# Designing a minibinder for a T9SS sorting domain protein

The target is a T9SS type A sorting domain-containing protein from a Bacteroidota bacterium, possibly just one domain of it.

Target sequence: MYSIIDPEKTYDNANICLSQGILYRTQNNQISNSGFLIFPNPAYDNLHINFEIEDDQRATLLIQNGIGQVVQEEILMGSVKERIFNIQNLSNGVYTVKMRLNNEIIHQEKLVILR

Starting 93-residue binder: LFERLVRLLKREFPFLKGYVTEEELRAIVREIIEIMSEPSLASLSKDEVDTVRFARKDGTVIDFNVTKDGRLYVIVRDKNGNVIAADAIPLNQ

In silico complex, binder last:
């Protein structure tokens, strides 16, 4: 689907119709809506966590295996917005990554480890 | 620059293979280059990003987020908004 105007020369506020969807530009306040992102996903050796909590807060990141056992636990400090940690000891599979703040799970994502 | 970025995105974000055609990826790269060349990127706050969004007909959304410090985050979300793939790289300066 093409517009009457060449869409590849139209920026800002313009939609570009492509075969499988619509391409357009936007601006966001954050990389993700919640400020929580894990990557790479799928992962194999290191996991990056972008997160946002108050500077004086501390949260716990939990990685659970397919039967709900916590297999790795990390502390997230509000003074930083990114952590990187090693996951090489975790086998291939599907995991759940949870962020706990004040005894409440505030974020949860599926993590696939694939080597 | 254009062909180099196409190759870089293919190498660093292999999960895109199931979500964009070659022609769609090239259109996306053109938009990313336009963002990189614009002086308006300097007006973003520290946390703001300029995004090229591909909203697929099946409800999948792929965001190519360019940050002020020159990083590219690629995030694939399903029709329910769940992140199903993500990665990030620095862009060349």
């Amino acid at each position: 689907m093409y517009s009457i105007i060449d869409p590849e020369k139209t920026y800002d506020n313009a939609n570009i119709c492509l075969s499988q969807g619509i391409l357009y530009r936007t601006q966001n306040n954050q990389i993700s809506n919640s400020g929580f992102l894990i990557f790479p996903n799928p992962a194999y050796d290191n996991l990056h966590i972008n997160f946002e909590i108050e500077d004086d807060q501390r949260a716990t990141l939990l990685i659970q295996n397919g039967i709900g056992q916590v297999v790795q636990e990390e502390i997230l400090m509000g003074s930083v917005k990114e952590r990187i940690f090693n996951i090489q000891n975790l086998s291939n599979g599907v995991y759940t990554v949870k962020m706990r703040l004040n005894n409440e799970i505030i974020h949860q994502e599926k993590l696939v480890i694939l080597r | 620059l254009f062909e180099r970025l196409v190759r870089l995105l293919k190498r660093e974000f292999p999960f895109l293979k199931g979500y964009v055609t070659e022609e769609e990826l090239r259109a996306i790269v053109r938009e990313i280059i336009e963002i990189m060349s614009e002086p308006s990127l300097a007006s973003l706050s520290k946390d703001e990003v300029d995004t090229v969004r591909f909203a697929r007909k099946d409800g999948t959304v792929i965001d190519f987020n360019v940050t002020k410090d020159g990083r590219l985050y690629v995030i694939v979300r399903d029709k329910n908004g769940n992140v199903i793939a993500a990665d990030a790289i620095p862009l060349n300066q």

The site centres on the target's I16–R25 strands, T26–N33 loop and L37–P42 segment. All structures and binding outcomes here are computed, not measured. Each candidate mutates the parent, the best binder so far.

## Candidate 1

How do E38R, V49L, F54A and I75V affect binding?

Prediction: Binding is weaker. A54 barely reaches the target's L18–L23 patch that phenylalanine covered, and V75 loses target I31 and L37. In the binder's loop, R38 gives up a salt bridge to target R25, while L49 keeps its backbone bond to target N28. Lost packing and charge pairing may both contribute.

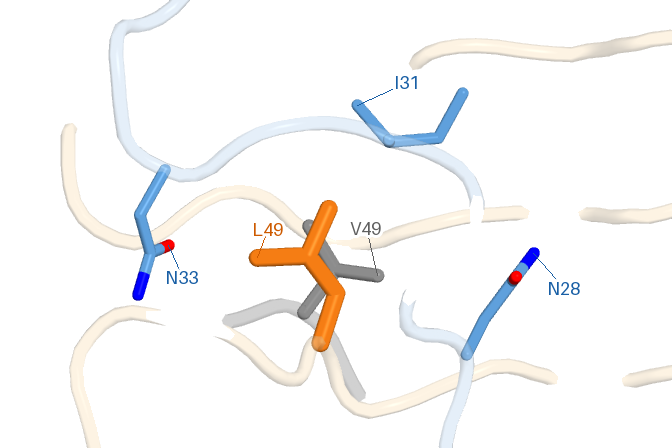
V49L near target N28, I31 and N33, with the old side chain gray, the new one orange and target residues blue. Throughout, dashed lines are the polar contacts of just the one model drawn; only those that persist from model to model count as bonds in the text.

## Candidate 2

What follows from E31Q, I35Q, A55V and Y73R?

Prediction: The candidate binds far worse, with no reliable pose. In the parent, helical I35 rests against target R25, and strand residue Y73 against target I31 and F39. More polar replacements may pack poorly there.

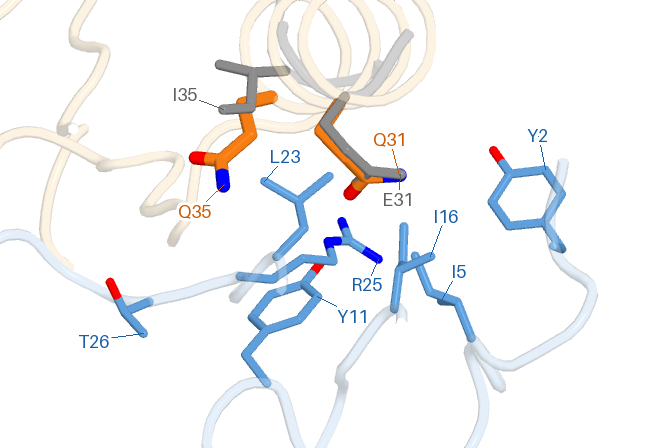
E31Q and I35Q near target I16, L23 and R25.

## Candidate 3

What about A55V, A85P, A86P and D87K?

Prediction: Binding is greatly impaired, and the binder cannot be placed confidently. The parent's A86, in strand 4, pairs backbones with target N41. Proline lacks an amide hydrogen, so two in succession could disrupt this pairing.

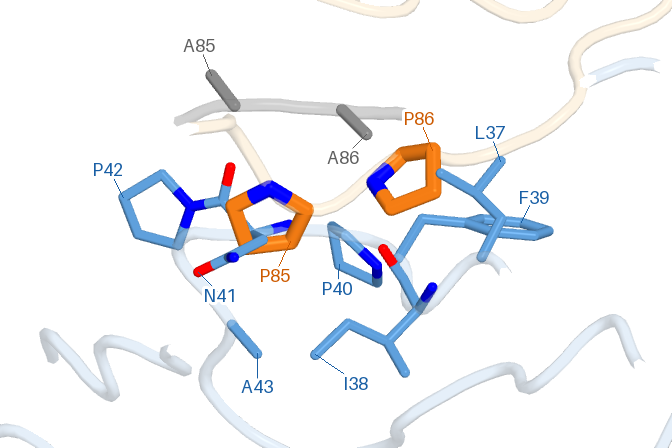
A86P and A85P, overlaid on the parent's pose, near target F39, P40 and N41.

## Candidate 4

How does the binder respond to I28V, E31Q, L44A and D50E?

Prediction: Binding is essentially unchanged. Helix residues V28 and Q31 still meet target L23 and I16, and A44 removes only a marginal contact. E50 retains the salt bridge to target R25 and adds a hydrogen bond to target Q27. These mostly conservative swaps appear tolerated.

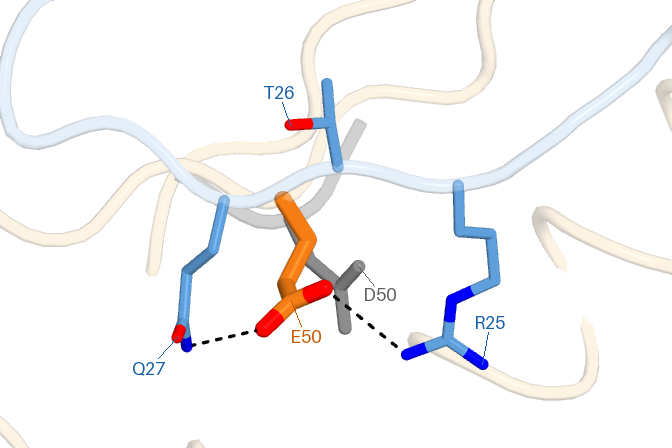
D50E near target R25, T26 and Q27.

## Candidate 5

What do F54Y, K57F, A85R and D87N do?

Prediction: The candidate binds about as well as the parent. Y54 adds hydrogen bonds to the backbone of target Q20 and G21. F57 trades a bond to target S19 for packing against target G21 and I22, while positions 85 and 87 change little. The additions bring no net gain.

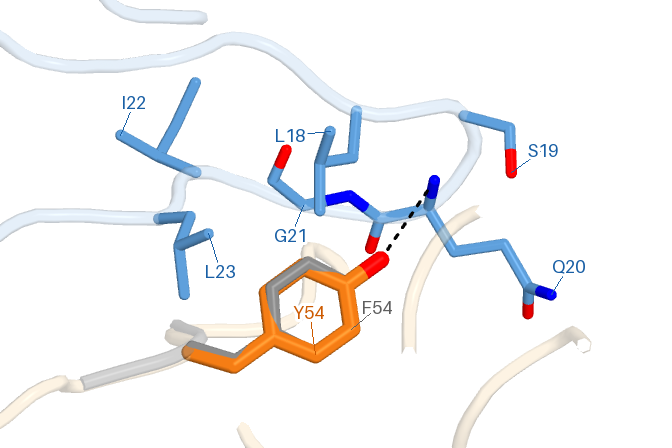
F54Y beside target L18–L23.

## Candidate 6

What happens with E31K and R53L?

Prediction: They impair binding. K31 still touches target I16, and L53 keeps both packing and backbone pairing with target Y24. Binder D47 loses its salt bridge to target K81, but the contacts offer no clear explanation.

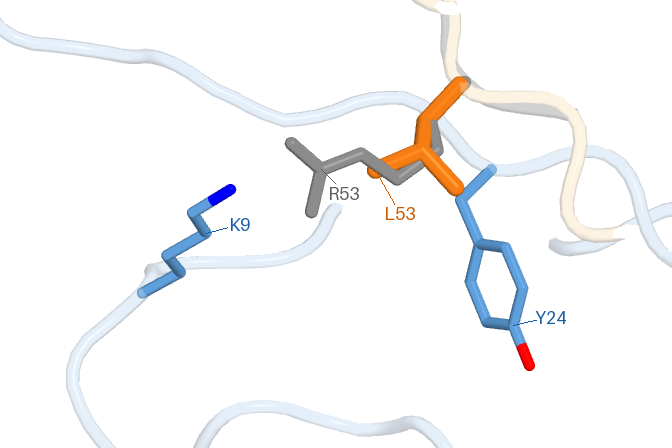
R53L near target K9 and Y24.

## Candidate 7

How do E31Q, F54Y, K57F and N65D fare together?

Prediction: Binding improves, and this becomes the parent. Y54 and F57 repeat their contacts from candidate 5, and Q31 stays against target I16. Position 65 in strand 2, previously peripheral, now hydrogen-bonds to the backbone of target S32. The other three mutations appeared in neutral candidates, so N65D plausibly contributes, though it is not tested alone.

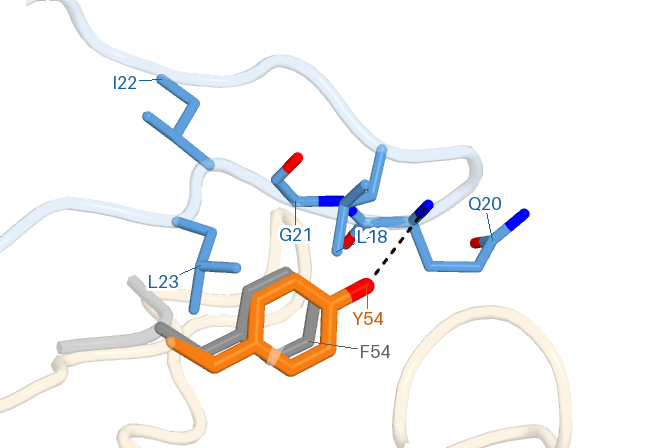
F54Y with target L18 and Q20–L23.

## Candidate 8

What results from E34R, R77V, A86G and D87E?

Prediction: Binding is much weaker. The pose shifts, and V77 meets target G93 and V94, whereas arginine hydrogen-bonded to target S32. Strand 4 loses target N41 and P40, and R34 makes no lasting contact. Valine's nonpolar side chain and glycine's flexibility may loosen these anchors.

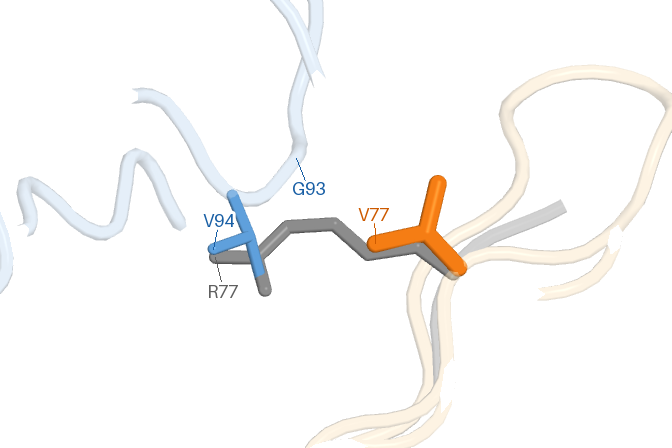
R77V near target G93 and V94, with the parent overlaid on the new pose.

## Candidate 9

What is the effect of T51M and V83E?

Prediction: The candidate binds far worse. M51 preserves strand pairing with target T26 but has no hydroxyl to bond with target N28. Loop residue V83 lay against target E109, where glutamate may be repelled. The binder's D65 bond and R71 salt bridge also disappear.

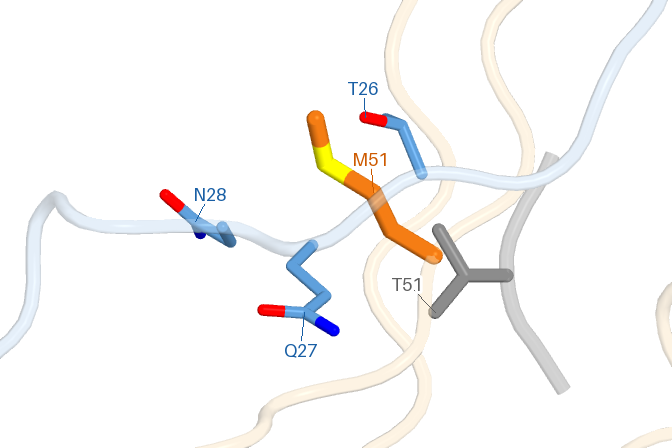
T51M near target T26, Q27 and N28.

## Candidate 10

How do R71D and Y73L change things?

Prediction: They severely impair binding. In strand 3, charge reversal removes the salt bridge to target E82, and L73 abandons target I31, L37 and F39. This surface seems to suit a positive charge alongside a broad aromatic ring.

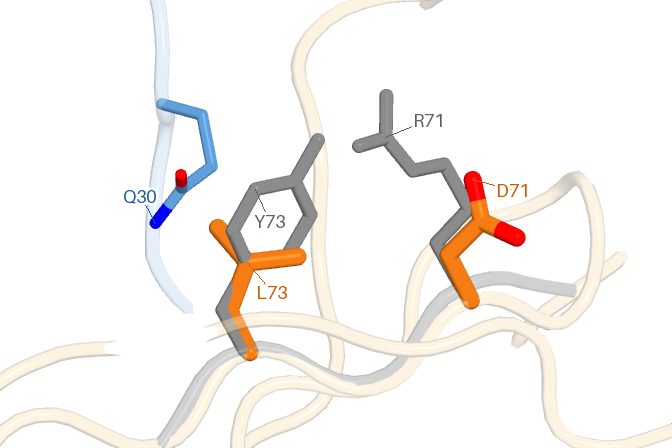
Y73L and R71D near target Q30, with the parent overlaid on the new pose.

## Candidate 11

What comes of D50R and A85N?

Prediction: Binding is stronger, so both mutations carry into a new parent. R50, in strand 1, loses a hydrogen bond to target Q27 and sits near the like-charged target R25. N85 only grazes target N41 and P42. Binder E24 gains a bond to the backbone of target S19, but the contacts do not readily explain the improvement.

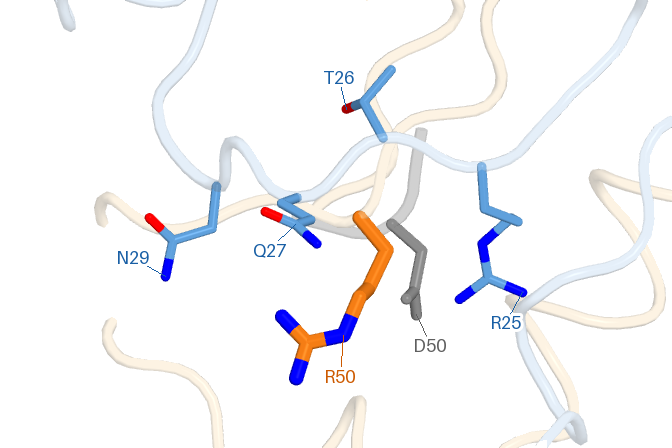
D50R near target R25, Q27 and N29.

## Candidate 12

What about the loop mutations E38Q and E48F?

Prediction: The candidate binds much worse. Neutral Q38 forfeits the salt bridge to target R25, while the formerly peripheral position 48 now rests against target Q27. As in candidate 1, losing the acid at 38 may be costly.

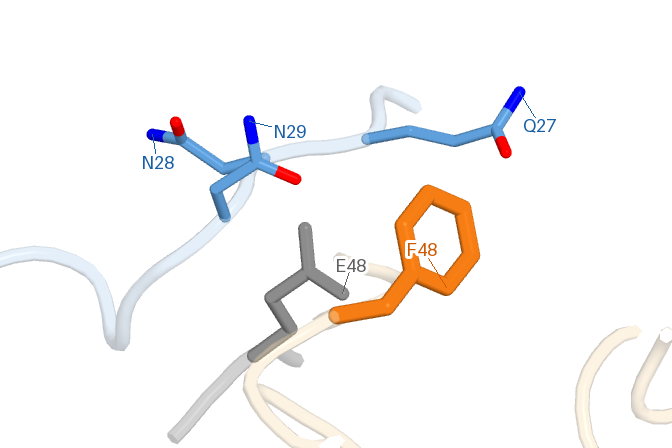
E48F near target Q27, N28 and N29.

## Candidate 13

How does the parent respond to V52I, Y54F, R56H and I75Y?

Prediction: Binding weakens sharply. I52 and H56 still reach target L23 and Q20, but F54 loses tyrosine's hydrogen bonds. Y75 contacts target N33 instead of S32, and binder R77 loses its bond to that serine's backbone. The larger ring at 75 may disturb the target's loop.

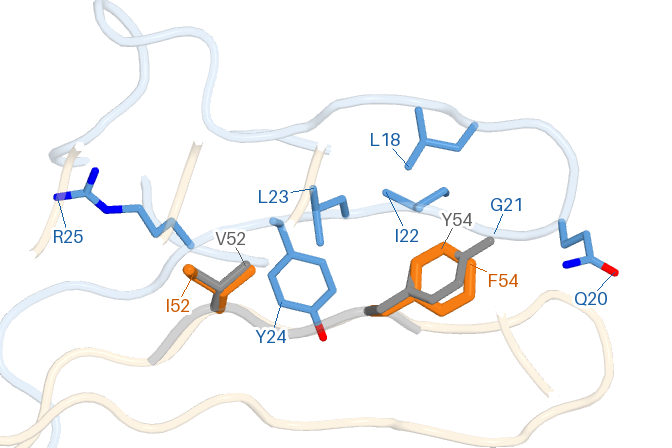
Y54F and V52I beside target L18–R25.

## Candidate 14

What do F57P and A86K bring?

Prediction: Binding is far weaker. K86 keeps its pairing with target N41, and gains a salt bridge to target E109 and a bond to target I38. P57, however, loses backbone pairing with target Q20 and packing against target G21 and I22. That loss may outweigh the gains.

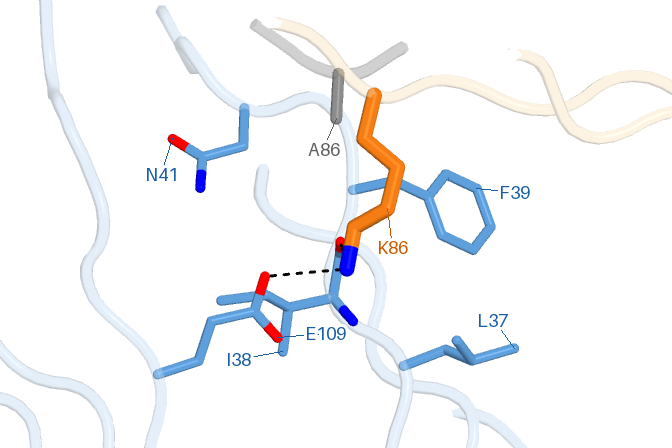
A86K near target I38, N41 and E109.

## Candidate 15

What follows from Y54W and A86V?

Prediction: These greatly impair binding, although V86 adds packing against target L37 and F39. W54 covers the same patch as tyrosine without its hydrogen bonds, and binder E24 loses bonds to target S19 and Q20. The bulkier ring may crowd this turn.

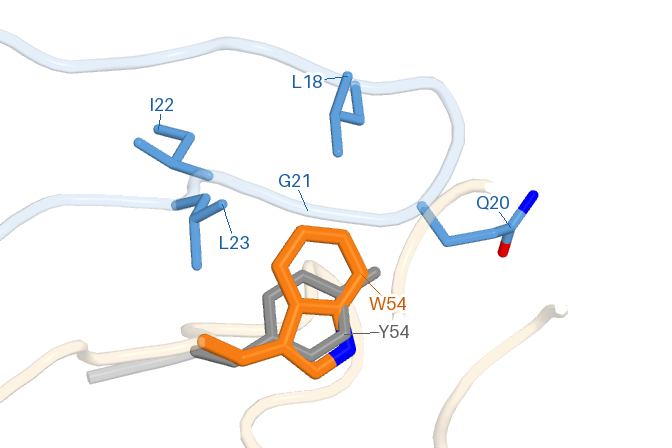
Y54W beside target L18 and Q20–L23.

## Candidate 16

How do V20T, R53Q, R56L and F57K fare?

Prediction: The candidate binds worse. Q53 keeps strand pairing but stops packing against target Y24 and T26, and L56 loses the hydrogen bond to target Q20. K57 exchanges packing against target G21 and I22 for a bond to target S19, while T20 stays marginal. Arginine's reach may matter at 53 and 56.

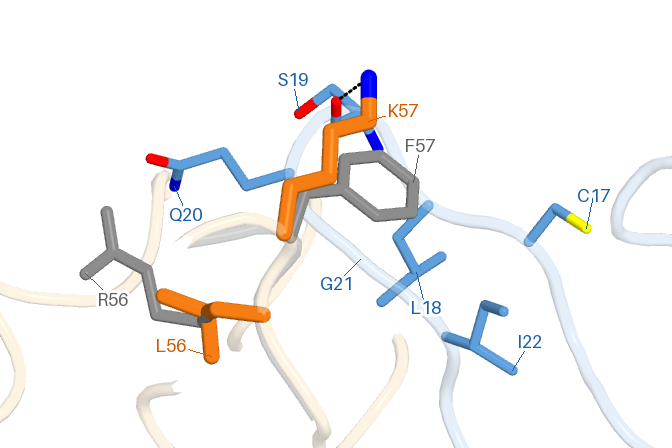
F57K and R56L near target S19–I22.

## Candidate 17

What happens with D47N, F57K, A86P and D87K?

Prediction: Binding is far weaker, and no dependable pose emerges. N47 removes a charge that lay near the like-charged target E52. As in candidate 3, A86P and D87K may disrupt strand 4 where it meets target P40 and N41.

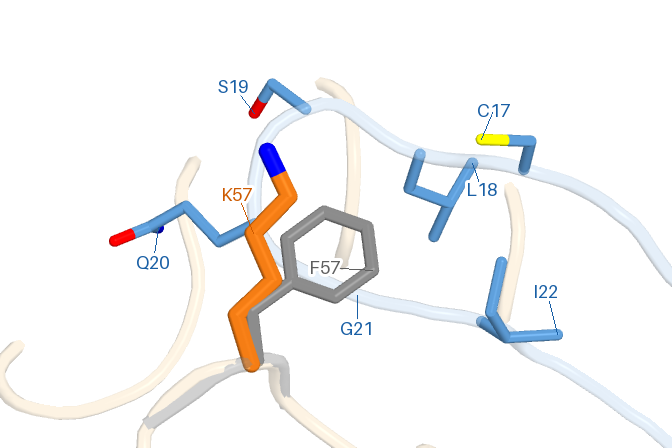
F57K, overlaid on the parent's pose, near target S19–I22.

## The resulting design

Candidate 11 is the best overall, carrying E31Q, D50R, F54Y, K57F, N65D and A85N. Its modelled interface is confident, and it is predicted to bind far better than the starting binder.

Final sequence: LFERLVRLLKREFPFLKGYVTEEELRAIVRQIIEIMSEPSLASLSKDEVRTVRYARFDGTVIDFDVTKDGRLYVIVRDKNGNVINADAIPLNQ

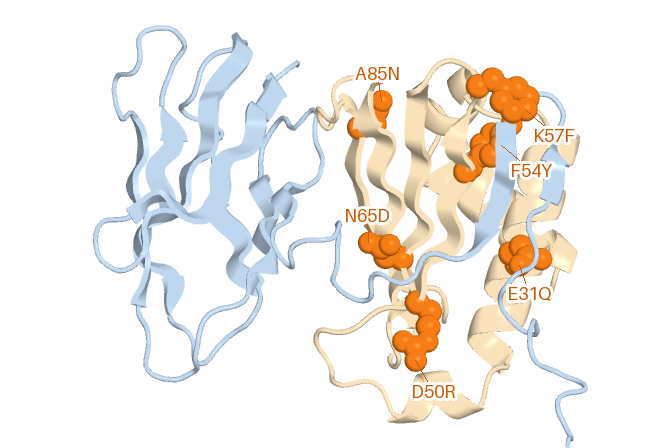
The final complex, with the target pale blue, the binder pale orange and mutated side chains as orange spheres.

## What this target wants

Because mutations come in groups, individual preferences are inferences. The predictions favor continuous backbone pairing from binder positions 51, 53, 55 and 57 to target T26, Y24, I22 and Q20, plus A86 paired with target N41.

They also favor tyrosine at binder position 54 over the target's L18–L23 patch, and Y73 with I75 on the hydrophobic surface around target L37. The preferred polar anchors are binder E38 with target R25, binder R71 with target E82, binder D65 and R77 with target S32, and binder E24 and R56 with target Q20. Arginine suits binder position 53, and position 50 need not be acidic.

On this evidence, avoid proline at binder positions 57 and 86, alanine or tryptophan at 54, nonaromatic residues at 73 and an acid at 83. Extra contacts alone do not ensure stronger predicted binding.